Scientist: A methionine on a strand of the target, an SRPBCC family protein from Nocardia, offers a flexible, oily side chain near some loops and a helical face. The binder is a 94-residue helical minibinder.

The target sequence is: MGALLLSRDVPGSPESLFNTIVSPTTWEHWFGIHHDFVGTPPEQLIEGSIVVSEVLLHGMLEEVEWTVTRLDKPCRIALRGKGKTGIHYDLTYWLQTTDAGTNITAGVTFAGPLITNQVTKALEQHGYQQLDNTLGQLAELACALHE

The starting binder is: SLLMAFYFLLAAAGALLGDEGPDKQLEELAREIQNADKMSEEMFRRILDYFDNVSRRIDEMDVSDEEKEKKKQMLRDLRDDAEKFYELVLKEQQ

This is the structural model for those sequences.
């Protein structure tokens, strides 16, 4: 089982960040592993929303079915993913008000029956770089849309 | 199937290179593995050739020698896993 946990202080309100995350049309601009949707996603996610994303990992495409498992506006968004390759994902974003804006914490877990410890270590190393870039792009986009 | 283990080993090897954009060798191998019923000696050799390609590209990265060696050790561990899985797959195919 792989796990990532990363926090970042960004300008902008928890409301603006939340609204960006639950808007699938913004994903191509900040969600680093997301390449495209299969079908037409809803304009805004609600609990129980299902979207299928083509996820690009290291030059490899995988279809992931995301289910929104929790929305606590404006402080928490959780998704569960099922990959066609047999990988399962859990994504959670926590948004906490700070004096200068918001602290974003992203938690990611992934697992699969054929993912070895060595595969896990390699994917975690790349995943931290991807997640850091994703949080930076999310912050920039949320500020631009809500200024 | 056990062949999907090679799919994940390839993904992990490619991950060591970071974000270099499209990788046609990786994409072709991954597609072939997803469509294969059996692992051939030729396909396994191409997987190992990809690992050698990754090793050479690690040497060209703009990172410290310590980081390059860390990545190369991870690649050697992935190669060991690939060889172990190949032995298992050959037994299952007989």
């Amino acid at each position: 089982m792989g796990a990532l946990l990363l926090s970042r202080d960004v300008p902008g309100s928890p409301e603006s960040l939340f609204n960006t995350i639950v808007s699938p049309t913004t994903w191509e601009h900040w969600f680093g592993i997301h390449h495209d949707f299969v079908g037409t996603p809803p304009e805004q996610l609600i609990e129980g929303s299902i979207v299928v994303s083509e996820v690009l990992l290291h030059g490899m495409l995988e279809e992931v079915e995301w289910t929104v498992t929790r929305l606590d506006k404006p402080c928490r968004i959780a998704l569960r993913g099922k990959g066609k390759t047999g990988i399962h994902y859990d994504l959670t974003y926590w948004l906490q008000t700070t004096d200068a804006g918001t602290n974003i914490t992203a938690g990611v877990t992934f697992a699969g029956p054929l993912i070895t410890n060595q595969v896990t270590k390699a994917l975690e190393q790349h995943g931290y770089q991807q997640l850091d870039n994703t949080l930076g792009q999310l912050a920039e986009l949320a500020c631009a849309l809500h200024e | 199937s056990l062949l999907m283990a090679f799919y994940f080993l390839l993904a992990a090897a490619g991950a060591l290179l970071g974000d270099e954009g499209p990788d046609k060798q990786l994409e072709e191998l991954a597609r072939e593995i997803q469509n294969a019923d059996k692992m051939s000696e030729e396909m396994f050799r191409r997987i190992l050739d990809y690992f050698d390609n990754v090793s050479r590209r690690i040497d060209e990265m703009d990172v410290s020698d310590e980081e390059k060696e860390k990545k190369k050790q991870m690649l050697r561990d992935l190669r060991d896993d690939a060889e172990k899985f190949y032995e298992l797959v050959l037994k299952e195919q007989q």

How do they meet?

Colleague: The binder's first helix lies across that methionine, Met60, and the target's Thr85, Leu114 and Val119. Its second helix reaches the target's Gly59 and Met60, and its fourth runs along Thr116 to Gln125. All these structures and binding effects, however plausible, are predicted rather than measured.

Scientist: What does Asp19→Asn + Ala30→Arg + Lys71→Asp do to the binder?

Colleague: By the model, it becomes less likely to bind. Asn19 brushes the target's His58 and Gly59, where Asp19 had no stable contact, and Asp71 hydrogen-bonds to Gln125, which Lys71 only grazed. But Arg30 gives up alanine's packing on Met60, and the binder's Ala15 and Leu16 lose the target's His126 and Ala122. The lost packing may outweigh the new bond, though no single edit can be blamed. The start stays.

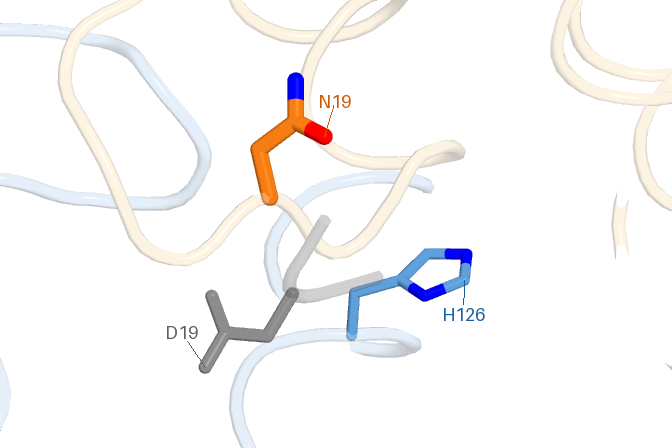
The binder's Asp19→Asn beside the target's His126, with the old side chain gray, the new one orange and target residues blue. These views use one predicted model apiece and draw its polar contacts as dashes; the text follows the consensus of the predictions, so the two can differ.

Scientist: And Leu9→Ile, in the first helix?

Colleague: That is predicted to make binding more likely, giving a new best design so far. Isoleucine actually touches the target's Val119 more lightly than leucine did, while the binder's Asp81 gains packing on Thr116 and Gln118. Branching closer to the backbone may let the neighboring helix settle differently.

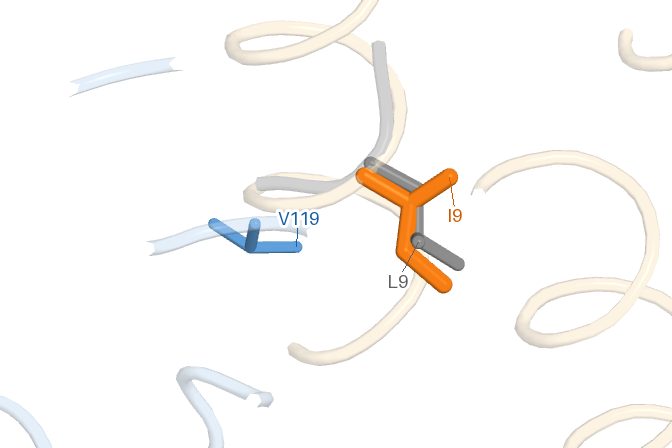
Leu9→Ile next to the target's Val119.

Scientist: With Ile9 in place, what about Ala30→Met in the second helix?

Colleague: The modelled chance of binding is about the same. Methionine keeps alanine's contact with the target's Met60 and adds Gly59, but the binder's Leu26 loses Met60. That looks like an even trade, and Ala30 stays.

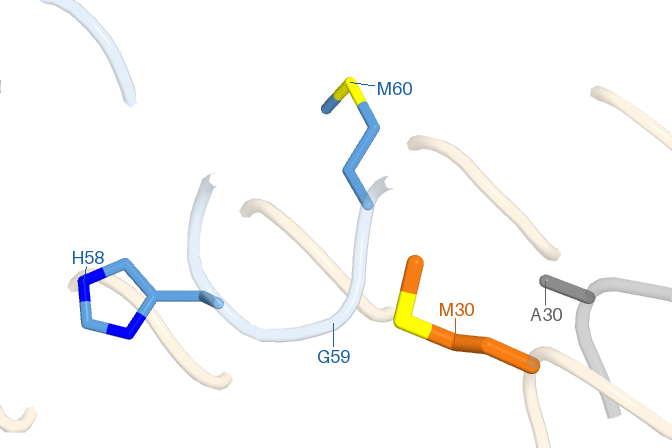
Ala30→Met with the target's His58, Gly59 and Met60.

Scientist: How does Leu2→His fare, near the start of the chain?

Colleague: The model rates it less likely to bind, so it is dropped. Both side chains only graze the target's Leu114, so the contacts don't explain it. Histidine is more polar and favors a helix less than leucine, and either could matter.

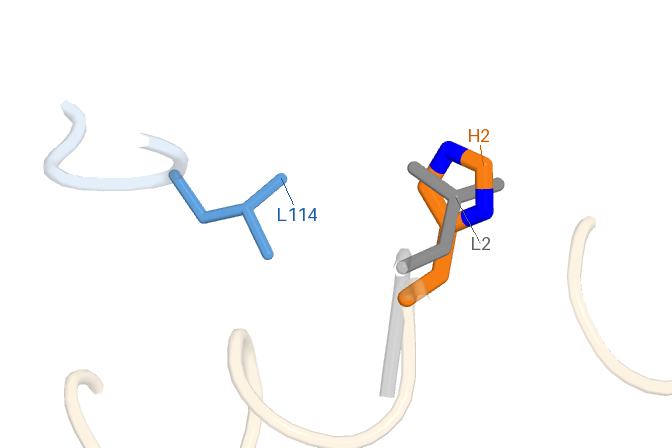
Leu2→His near the target's Leu114.

Scientist: What comes of Leu2→Thr + Ala5→Trp + Glu20→Ile?

Colleague: Predicted binding becomes less likely, and none is kept. Thr2 loses the light touch on the target's Leu114, Trp5 packs there as alanine did, and loop position 20 has no stable contact either way. The binder's Phe8 loses Ile115, and its second helix rearranges against His58 and Gly59. Tryptophan's bulk may disturb the fit, but this step doesn't isolate it.

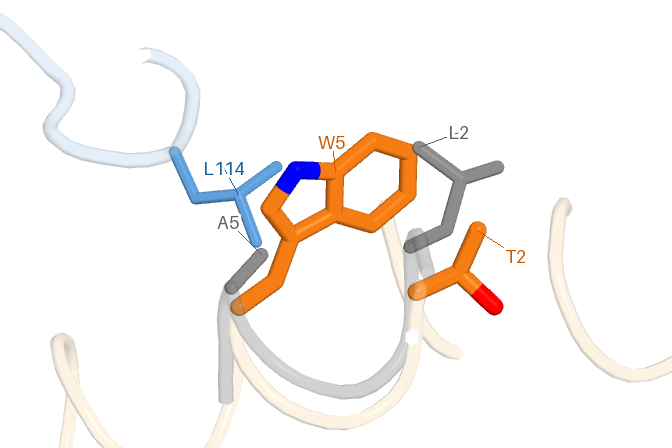
Ala5→Trp and Leu2→Thr beside the target's Leu114.

Scientist: What about Gly14→Ala, in the first helix?

Colleague: This design is more likely to bind, by the model, and becomes the best design so far. Position 14 only skims the target's His58, before and after. Elsewhere, the binder's Tyr7 regains its starting hydrogen bond to the Leu61 backbone, Leu10 packs on Met60, and Asp19 hydrogen-bonds to His126, while Ala15, Leu26 and Glu27 lose contacts. Alanine favors a helix far more than glycine, so a steadier helix is a plausible cause.

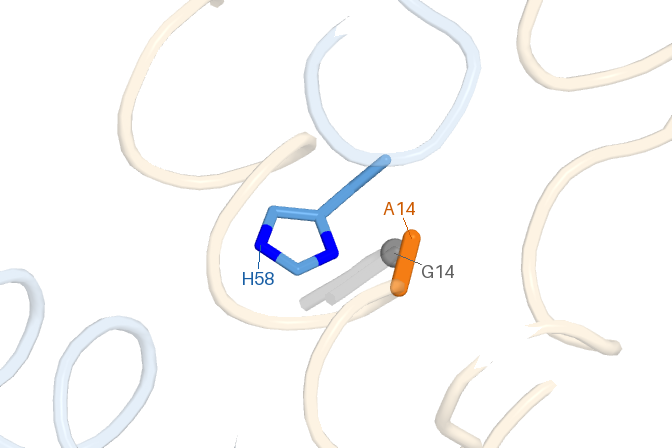
Gly14→Ala next to the target's His58.

Scientist: Building on Ile9 and Ala14, what does Ala30→Gln do?

Colleague: It leaves the design less likely to bind in the prediction, so Ala30 remains. Glutamine barely reaches the target's Met60, which alanine packed against. The binder's Leu10 also loses Met60 and Pro22 loses His58 and Gly59, although Ala15 recovers His126. In this setting, the longer polar side chain seems to loosen the local packing.

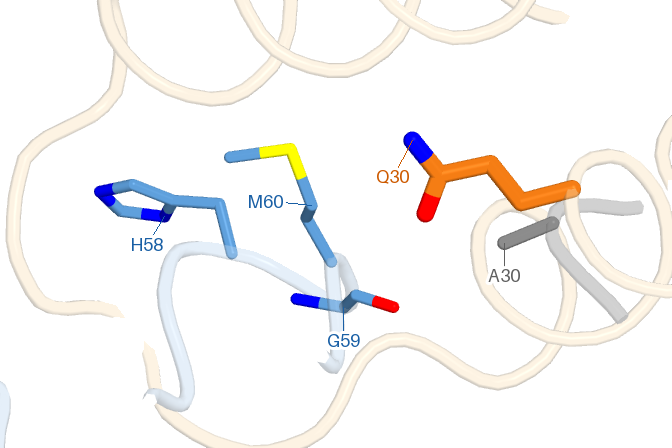
Ala30→Gln with the target's His58, Gly59 and Met60.

Scientist: And Ala12→Gly + Leu29→Val + Ala30→Met?

Colleague: Together they make the design more likely to bind, the model says, and all are carried forward. Gly12 gives up alanine's packing on the target's Val119 and lightly touches Ala122 and Leu123. Position 29 has no stable target contact either way, and Met30 packs on Gly59 instead of Met60. The binder's Phe8 gains Met60, Ile9 gains Val119 and Ala14 gains His58, while Leu10 and Pro22 lose contacts. Removing a methyl group may let the first helix sit closer, but the credit belongs to the combination. Met30 alone made no clear difference earlier.

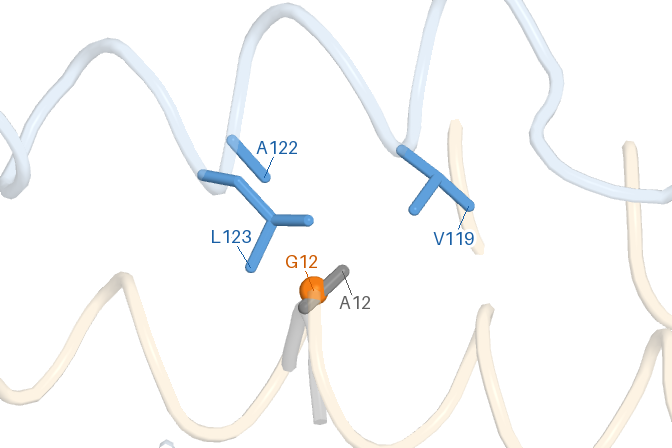
Ala12→Gly facing the target's Val119, Ala122 and Leu123.

Scientist: What happens with Ile47→Val, in the third helix?

Colleague: The computed likelihood of binding hardly moves. Neither residue has a lasting contact with the target, and trimming a carbon here appears tolerated. The best design so far keeps Ile47.

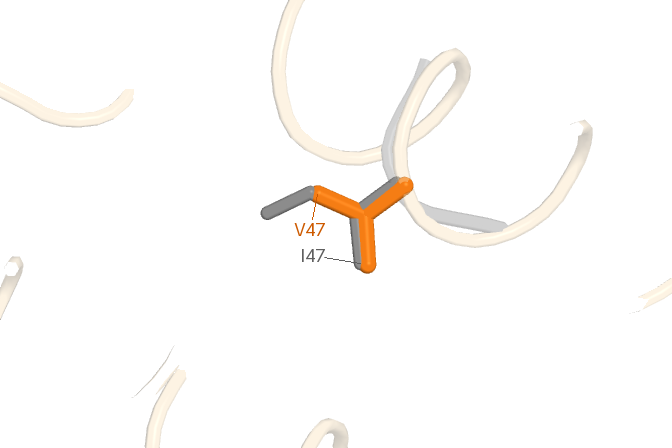
Ile47→Val, with no target residue close enough to be drawn.

Scientist: And Glu28→Asn, in the second helix?

Colleague: The model finds it about as likely to bind, and it isn't adopted. Position 28 stays off the target, with or without its charge. The binder's Pro22 picks up His58 and Gly59, while Asp19 loses packing on His126 and Leu26 loses Gly59. Those shifts may cancel.

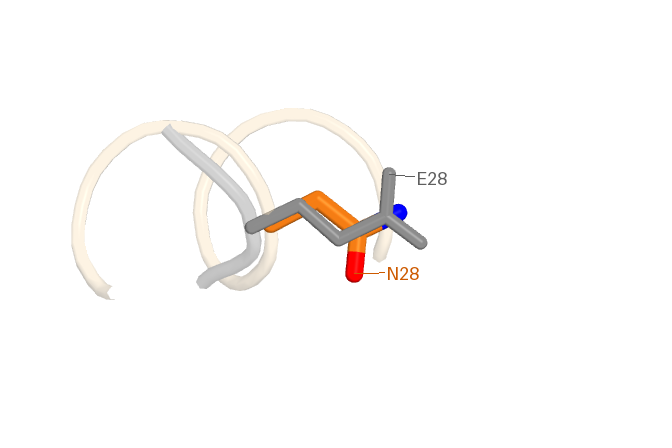
Glu28→Asn, with no target residue near enough to show.

Scientist: How about Met4→Phe, in the first helix?

Colleague: Binding is less likely, by the model, so Met4 stays. Both residues pack on the target's Thr85, and the contacts reveal no cause. A flexible chain may fit this loop better than a rigid ring.

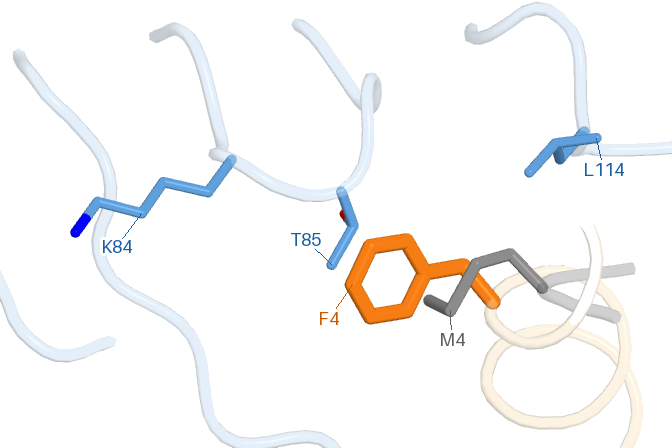
Met4→Phe with the target's Lys84, Thr85 and Leu114.

Scientist: What does Met30→Gly do?

Colleague: The prediction shifts to less likely to bind, and Met30 is retained. Glycine loses the packing on the target's Gly59 and only brushes Met60. The binder's Ala11 loses Met60, Leu26 loses Gly59, and Lys71 loses a hydrogen bond to Gln125. Removing the side chain probably costs both surface contact and helix stability.

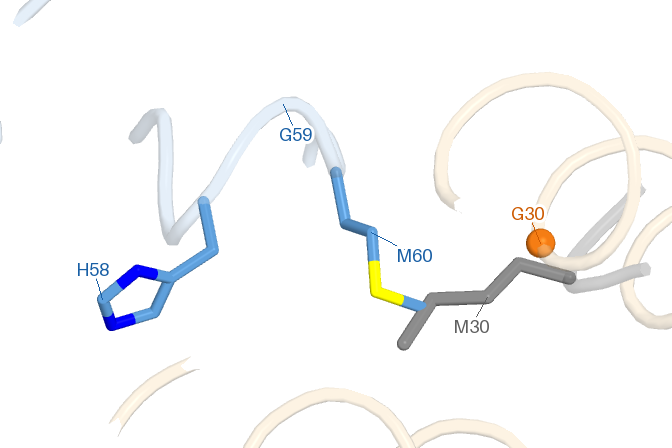
Met30→Gly with the target's His58, Gly59 and Met60.

Scientist: What about Ala5→Arg + Asp19→Leu + Asp81→Lys?

Colleague: That design is far less likely to bind, by the model, and is discarded. It has no reliable predicted placement, so only the old contacts can guide us. Ala5 packed on the target's Leu114, Asp19 hydrogen-bonded to His126, and Asp81 hydrogen-bonded to Thr116 while packing on it and Gln118. Leucine's side chain cannot hydrogen-bond, lysine reverses a charge, and arginine brings bulk and charge to a nonpolar contact. Any of them could be responsible.

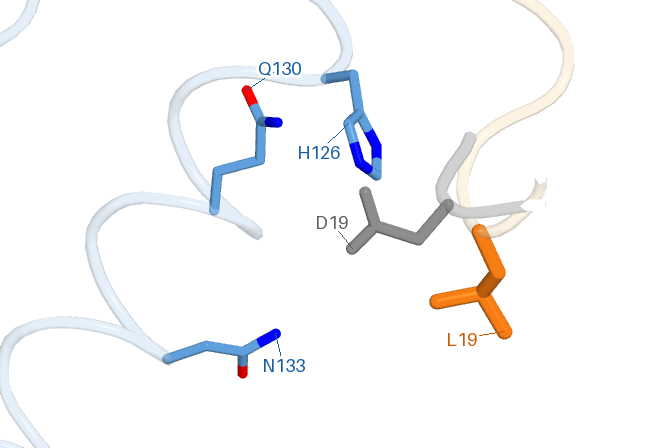
Asp19→Leu, laid onto the earlier design's pose, with the target's His126, Gln130 and Asn133.

Scientist: And Met74→Phe, in the fourth helix?

Colleague: On its own, it makes predicted binding much less likely, so Met74 stays. Methionine lay against the target's Lys121, Ala122 and Gln125, whereas the variant can't be placed with confidence. I would infer that a slender, bendable chain follows this helical surface in a way a broad ring cannot.

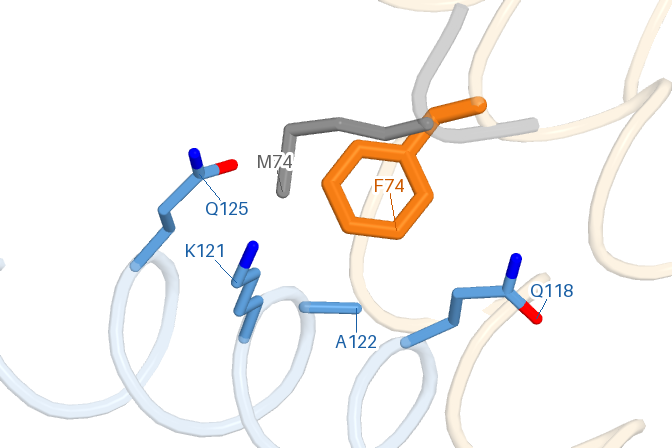
Met74→Phe with the target's Gln118, Lys121, Ala122 and Gln125.

Scientist: How does Met30→Gln turn out?

Colleague: The design is neither clearly more nor less likely to bind in the model, and Met30 remains. Glutamine packs on the target's Gly59 as methionine does, though the binder's Tyr7 loses Thr85 and Ala14 loses His58. Glutamine did worse than alanine earlier, when position 30 rested on Met60. Against Gly59, reach may matter more than polarity.

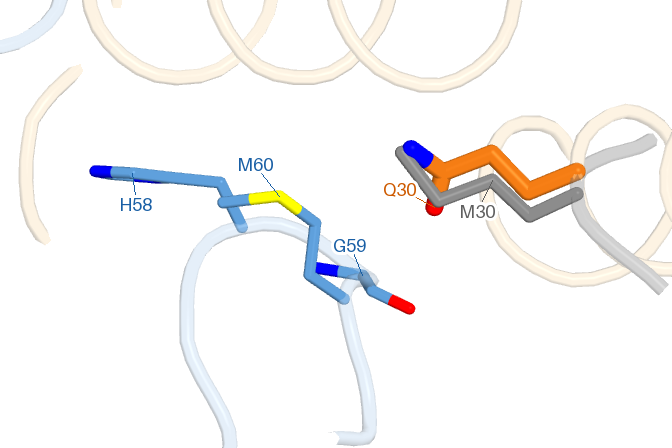
Met30→Gln with the target's His58, Gly59 and Met60.

Scientist: And Ile9→Val?

Colleague: The model judges it far less likely to bind, and Ile9 is kept. Isoleucine now packs on the target's Val119, which the shorter valine only grazes, and the binder's Lys71 loses its hydrogen bond to Gln125. Leucine also reached Val119 yet trailed isoleucine, so both length and shape seem to matter.

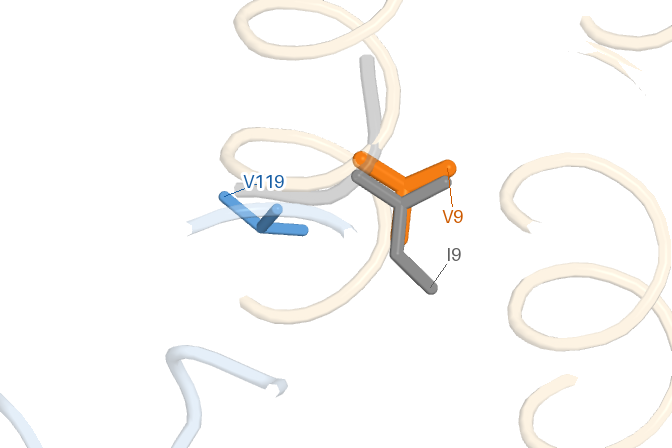
Ile9→Val next to the target's Val119.

Scientist: Which design comes out best overall?

Colleague: The one carrying Leu9→Ile + Ala12→Gly + Gly14→Ala + Leu29→Val + Ala30→Met. By the model, it is far more likely to bind than the start, and its interface is predicted with confidence.

Its sequence is: SLLMAFYFILAGAAALLGDEGPDKQLEEVMREIQNADKMSEEMFRRILDYFDNVSRRIDEMDVSDEEKEKKKQMLRDLRDDAEKFYELVLKEQQ

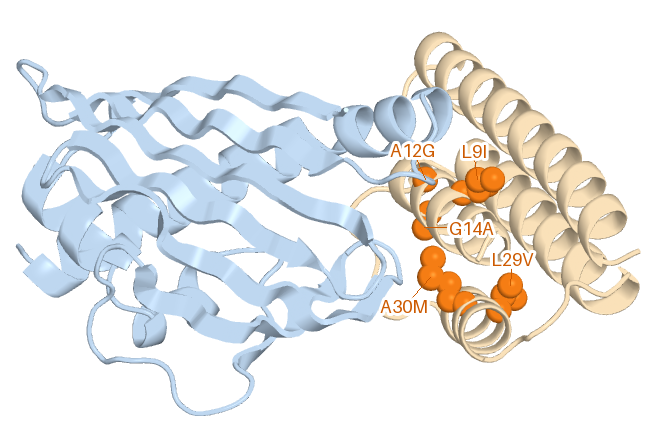
The whole final complex, with the target pale blue, the binder pale orange and side chains that differ from the start as orange spheres.

Scientist: So what does this target want from a binder?

Colleague: The predictions favor a closely fitted, largely nonpolar first helix. The binder's Phe8 sits among the target's Met60, Thr85, Ile87, Leu114 and Ile115, while Tyr7 packs on Met60 and Thr85 and hydrogen-bonds to the Leu61 backbone. Neither is varied, so their importance is inferred from contacts. Against the target's Val119, binder position 9 prefers isoleucine. Position 14 prefers alanine to glycine, while glycine at 12 is supported only in combination. Position 30 accepts methionine or glutamine against the target's Gly59.

On the fourth helix, the predictions favor flexible Met74 against the target's Lys121, Ala122 and Gln125. Polar contacts complete the interface, pairing the binder's Asp19 with His126, Asp81 with Thr116 and Lys71 with Gln125, though none is tested alone. The model argues against phenylalanine at binder position 4 and especially 74, valine at 9, glycine at 30 and histidine at 2.